# Edits to a minibinder against chemotaxis protein CheX

The surface in question lies on the chemotaxis protein CheX from Bacillaceae, where helices run beside a stretch of strand and their adjoining loops. The binder is a 71-residue minibinder.

Target sequence: MTEALLNGMISAISQTIPLEHSINKTSPIGDSILIDFGVFIGFTGDVKGKLLFSGDNSLFAYIGKALYGMELEGEMLVSFSGELGNMLAGGFSTSIESDKINIDITAPTIMEGHTAITGFKDGVKIPVEFPHSRHLAVFLLLD

Starting binder: MARIRIIPDPNPGIKPSEAEKELRRKSRRLVIILYETGEAEVTEKEYEILKERYPFLLRLLELIAEKRRKQ

All structures and outcomes here come from computational predictions assessed at the interface, not from measurement. Each variant is made from, and compared with, the best design so far, called the incumbent. Edits always refer to the binder. The first incumbent is the starting design, which has no reliable modelled position on CheX.

## K21R and L60P

These edits fall in helices 1 and 3, where neither old residue has assignable contacts. The predictions make the pair a loser for binding, and it is dropped. The variant also lacks a reliable pose, so contacts offer no explanation, although proline may disrupt helix 3.

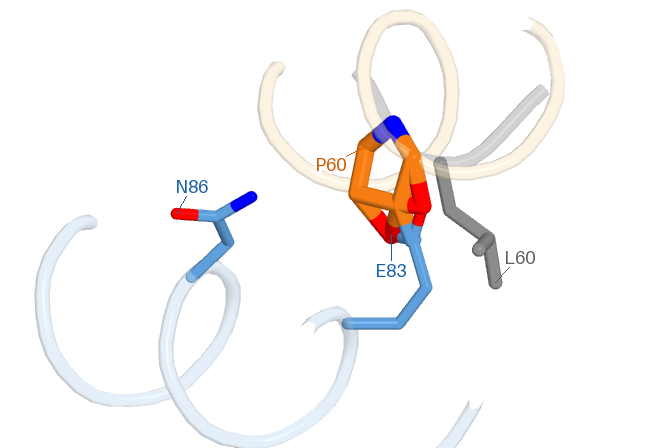
L60P near target E83 and N86, with the old binder superposed on the variant's pose (old side chain gray, new orange, target residues blue). Each close-up shows one of several predicted models, with close polar atoms joined by dashes; the description keeps to bonds found in a majority of the models.

## Y35Q

Y35, in helix 1, likewise has no known partner. With Y35Q present, the binder's predicted hold stays about the same. The pose remains uncertain, so this says little about the position, and tyrosine stays.

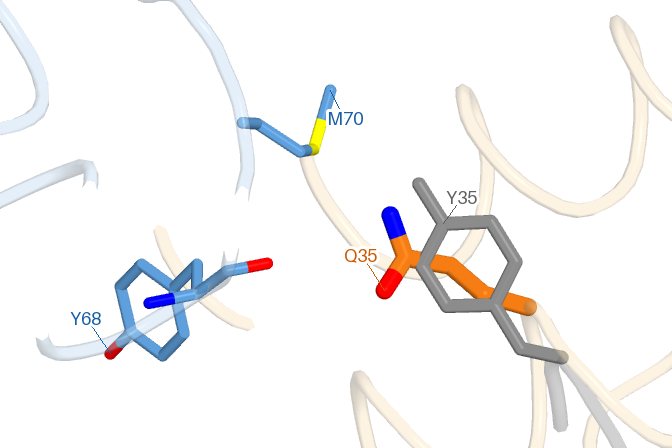
Y35Q with target Y68 and M70.

## L60F and L63M

Both leucines lie in helix 3, still without defined contacts. In this variant the predicted hold is far stronger, and it becomes the incumbent. A defined pose emerges: F60 lies against target Y68, M70, L72, M76, S79 and F80, while M63 meets target E75 and M76. Covering this largely hydrophobic patch probably anchors the helix, though neither edit is tested alone.

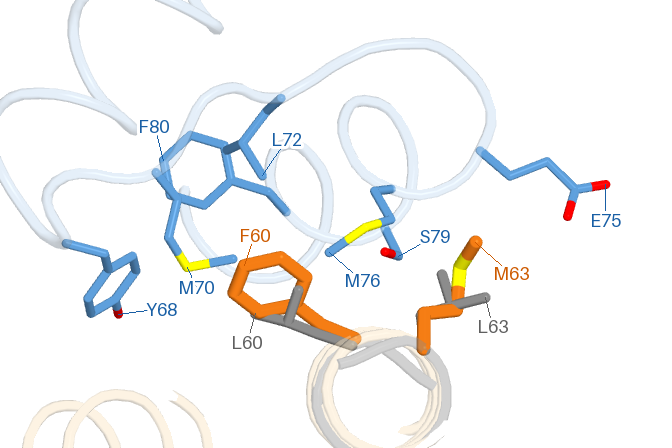
L60F and L63M with target Y68, M70, L72, E75, M76, S79 and F80, the old binder superposed on the new pose.

## R24E and F60H

R24, in helix 1, grazes target G90, and F60 occupies the hydrophobic patch. The pair is a heavy loser for predicted binding and is discarded. The binder no longer settles reliably on CheX. A polar ring in the patch, the charge reversal at 24, or both could be responsible.

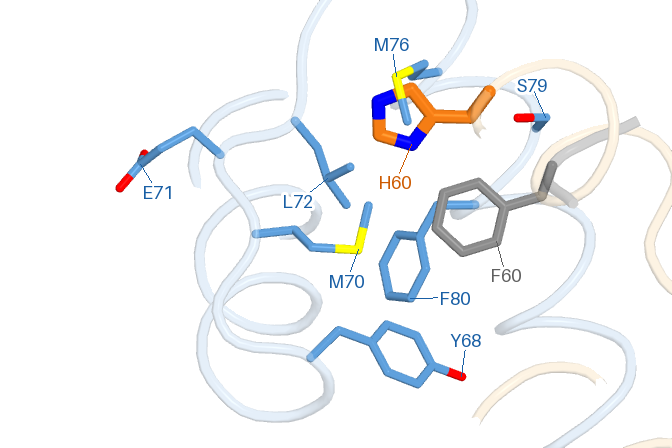
F60H with target Y68, M70, L72, M76, S79 and F80, the variant superposed on the incumbent's pose.

## F56Y

F56, in helix 3, rests against target S79, G82, P108 and I110. Provided F56Y is present, the hold is expected to change little, so the incumbent stands. Tyrosine keeps those contacts and hydrogen-bonds to the backbone of target I110, while binder I64 and K67 reach target M76. The bond may only repay the cost of taking the hydroxyl out of water.

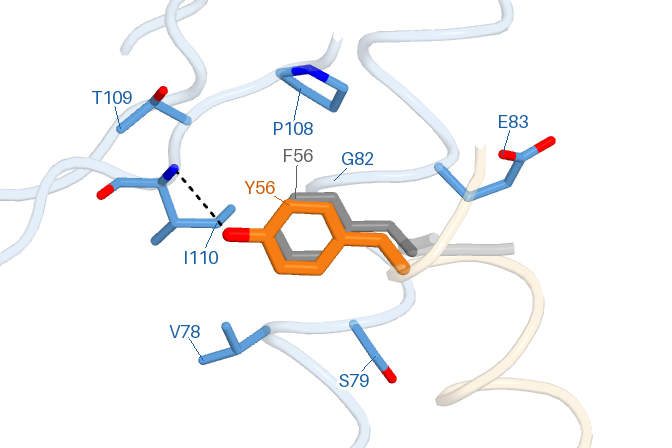
F56Y with target S79, G82, P108 and I110.

## I32F and F60L

I32, in helix 1, contacts target Y68, and F60 spans the hydrophobic patch. In this variant the modelled hold is weaker, and neither edit is kept. F32 still meets target Y68, but L60 retains only F80, and binder R59 loses target S79. Poorer coverage of the patch is the likelier cause, though I32F may contribute.

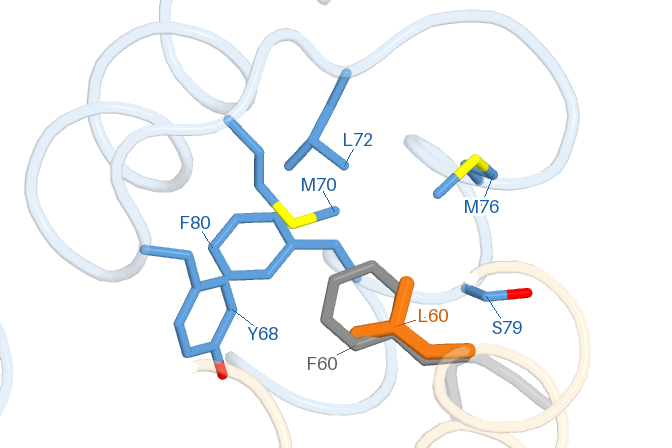
F60L with target Y68, M70, L72, M76, S79 and F80.

## K67L

Binder K67, late in helix 3, only brushes target E71 and M76. K67L counts as neutral for predicted binding and is not adopted. The leucine finds no lasting partner, and binder F60 loses target M70. Position 67 appears too peripheral to matter much.

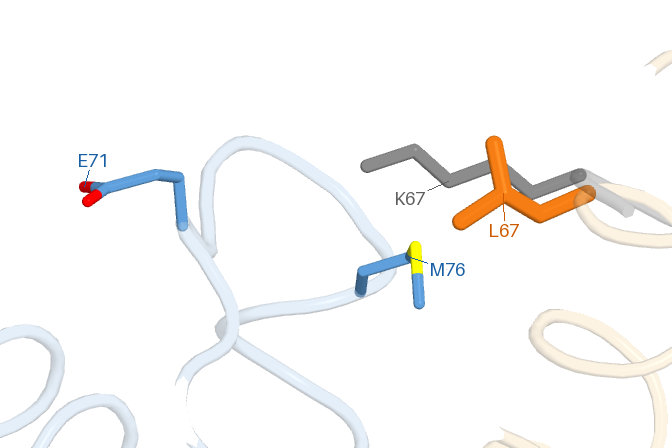
K67L with target E71 and M76.

## R53K and L57N

R53, in helix 2, forms a salt bridge with target D104, and L57, in helix 3, lies against target E83. With both edits present, the predicted hold loosens, and the incumbent remains. K53 keeps the bridge and hydrogen-bonds to the backbone of target I105. N57 keeps target E83 and bonds to N86. Binder K21 pairs with target E97, but binder E20 approaches the like-charged target D104. That repulsion, or asparagine's poor fit to a helix, may outweigh the added bonds.

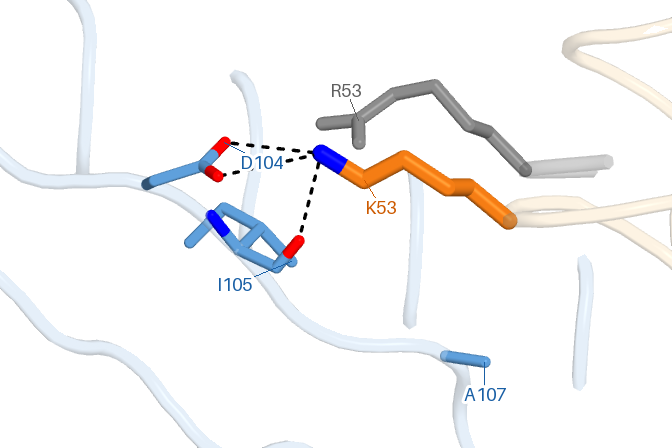
R53K with target D104, I105 and A107.

## F60I

F60 reaches across the patch from target Y68 to F80. In the F60I variant the computed hold is essentially unchanged, so phenylalanine stays. Isoleucine contacts target S79, F80 and E83, while binder F56 gains target E83 and binder I64 gains target M76. Neighbours may compensate for the smaller side chain, and an aromatic ring seems unnecessary here.

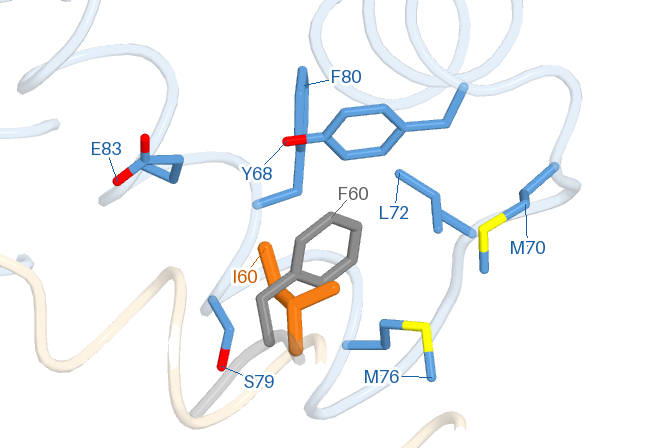
F60I with target Y68, M76, S79, F80 and E83.

## Y54W

Y54, in the loop before helix 3, sits against target N86. The predictions make Y54W a winner for binding, and it is carried forward. Tryptophan keeps the same partner. Binder R24 now hydrogen-bonds to the backbone of target N86, and binder P55 meets target A107, although binder E20 nears target D104. The larger ring may seat this region better, with the benefit arriving through its neighbours.

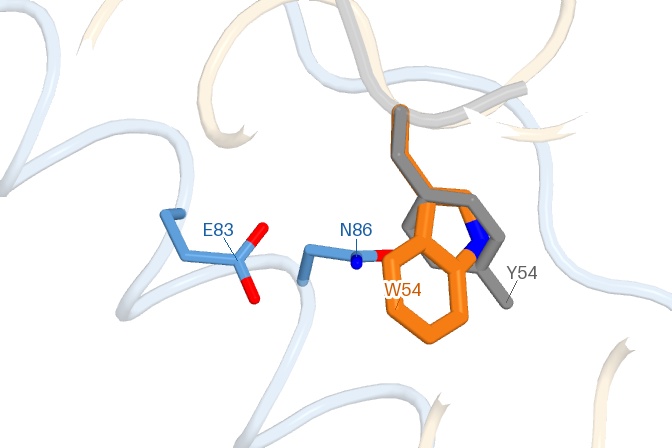
Y54W with target E83 and N86.

## R24H and V31G

In helix 1, R24 bonds to the backbone of target N86 and lies over G90, while V31 contacts target Y68. Provided both edits are present, the hold is predicted to loosen greatly, and they are rejected. H24 preserves arginine's contacts, but G31 scarcely reaches target Y68. The binder R53 bridge to target D104 and the binder P55 contact with target A107 disappear, as does E20's unfavorable approach. Glycine may weaken both helix and packing, but histidine's share is unresolved.

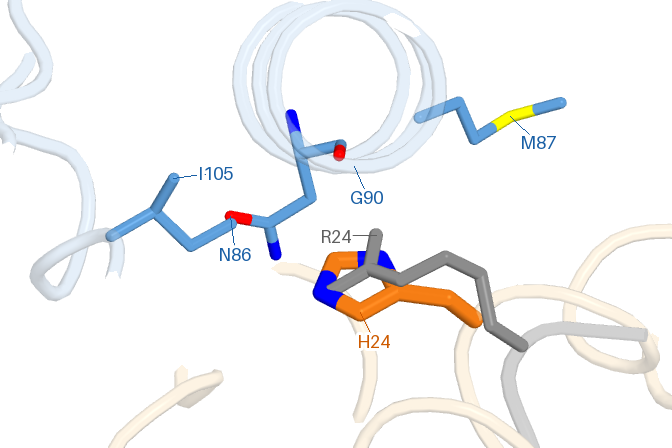
R24H with target N86, M87, G90 and I105.

## K21R and F60L

K21, in helix 1, forms a salt bridge with target E97, and F60 fills the patch. In this variant the predicted hold is far weaker, and the incumbent is retained. R21 maintains the bridge, whereas L60 merely skims target Y68, M76, S79 and F80, and binder I32 loses target Y68. Suspicion again falls on leucine at 60, though it is not isolated.

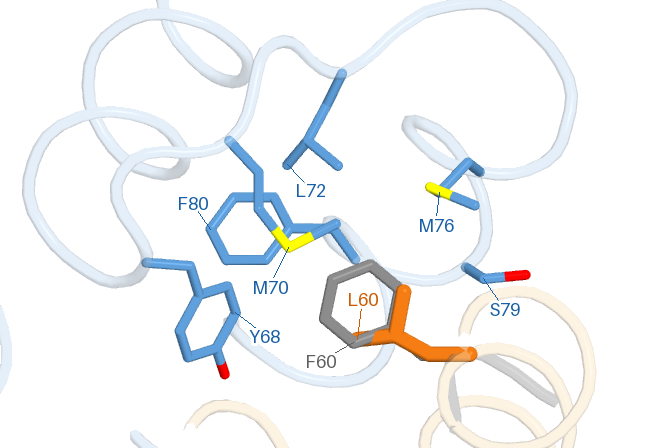
F60L with target Y68, M76, S79 and F80.

## R28L

R28, in helix 1, lies along target L67 and Y68 and hydrogen-bonds to the L67 backbone. R28L is a major loser for predicted binding and is not kept. Leucine touches the same residues but cannot make the bond. Binder F56 also loses target E83, and binder E20 moves away from target D104. Arginine's polar tip probably secures the helix in a way that hydrophobic contact alone cannot.

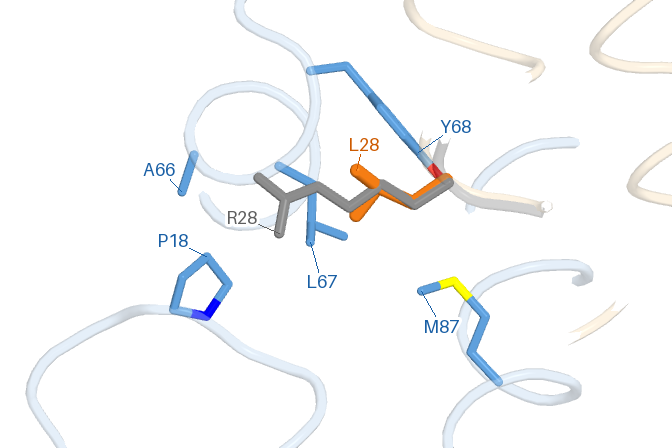
R28L with target A66, L67 and Y68.

## R24A

R24 engages target G90 and the N86 backbone. With R24A present, the expected hold loosens sharply, so arginine stays. Alanine makes no persistent contact, binder W54 loses target N86, and binder F56 loses target E83. This lone edit suggests that R24 both grips CheX and supports the neighbouring aromatic contacts.

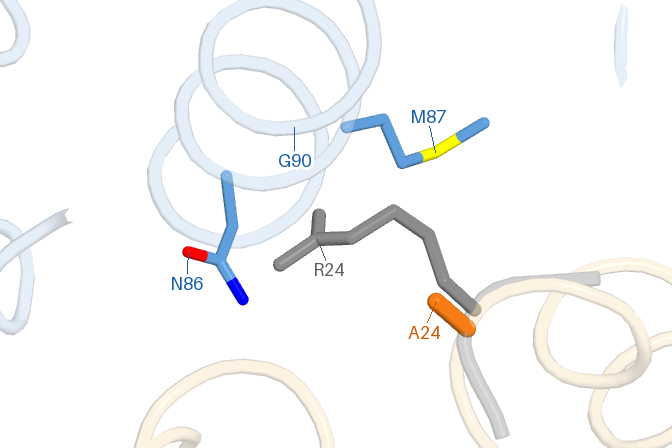
R24A with target N86, M87 and G90.

## F56Y and F60M

F56 contacts target S79, G82, E83, P108 and I110, while F60 covers the adjacent patch. In this variant the predicted hold is stronger, and it becomes the incumbent. Y56 keeps the same partners, without the earlier backbone bond. M60 meets target Y68, M76, S79, F80 and E83, and binder I64 gains target M76. Flexible methionine may let the helix settle more closely. F56Y was neutral alone, but in a design lacking W54, so credit belongs to the pair.

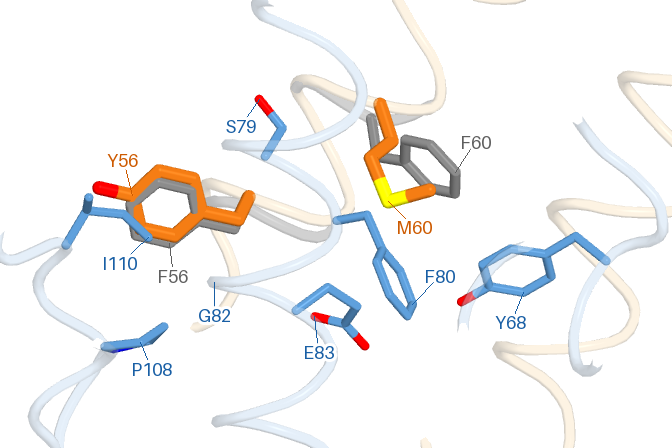
F56Y and F60M with target Y68, S79, F80, G82, E83, P108 and I110.

## R59M

R59, in helix 3, forms a salt bridge with target E75 and rests against S79. The predictions make R59M neutral for binding, and arginine is retained. Methionine gives up the bridge and only grazes target S79, while binder M60 loses target M76. The bridge may be worth little because water competes for both charges.

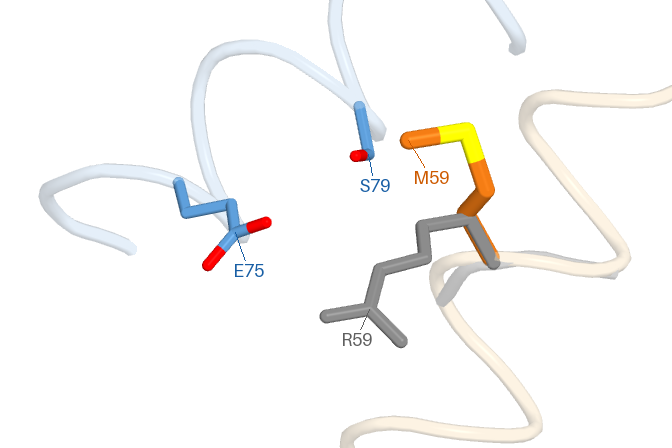
R59M with target E75 and S79.

## W54R and M60L

W54 lies against target N86, and M60 extends across the patch. Provided both edits are present, the modelled hold loosens, and neither is adopted. R54 forms a salt bridge with target E83 and a hydrogen bond with N86. L60 keeps only target M76 and F80, and binder I64 loses target M76. The new polar contacts apparently fail to offset lost packing, though the two edits cannot be separated.

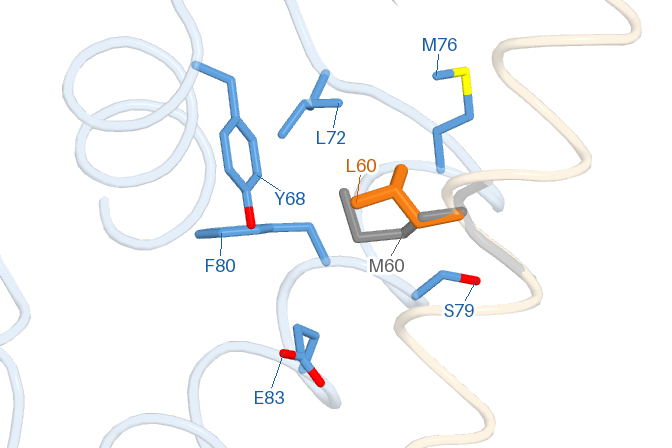
M60L with target Y68, M76, S79, F80 and E83.

## Y54W, F56Y, L60M and L63M together

The best design overall carries these changes from the start. Its modelled interface is confident, and its predicted binding is far better than that of the starting design.

Final binder: MARIRIIPDPNPGIKPSEAEKELRRKSRRLVIILYETGEAEVTEKEYEILKERWPYLLRMLEMIAEKRRKQ

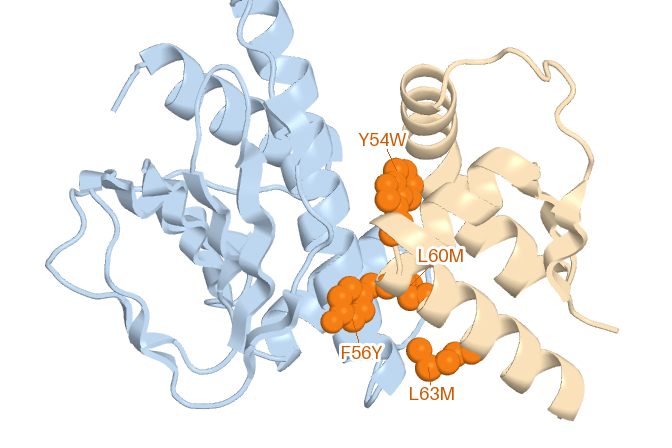
The whole final complex, with CheX pale blue, the binder pale orange and side chains that differ from the start as orange spheres.

## What the predictions favor against CheX

The predictions favor hydrophobic coverage of target Y68, M70, M76 and F80, centred on binder position 60 and supported by M63 and I64, with V31, I32 and Y35 alongside. Methionine at 60, paired with Y56, does best, while phenylalanine and isoleucine are comparable to each other. An aromatic ring at 56 lies against target G82, P108 and I110, and tryptophan is preferred at 54, beside target N86.

Helix 1 is best served by arginines at 24 and 28, which bond to the backbone of target N86 and L67. Binder K21 and R53 pair with target E97 and D104, though neither is tested alone. Positions 59 and 67 tolerate the hydrophobic replacements tried.

The predictions argue against alanine at 24 and leucine at 28. Edits to leucine, histidine or proline at 60, and to glycine at 31, also appear best avoided, although each was tried only alongside another edit. Extra polar contacts do not by themselves improve predicted binding, so preserving the packing and the arginine backbone bonds comes first.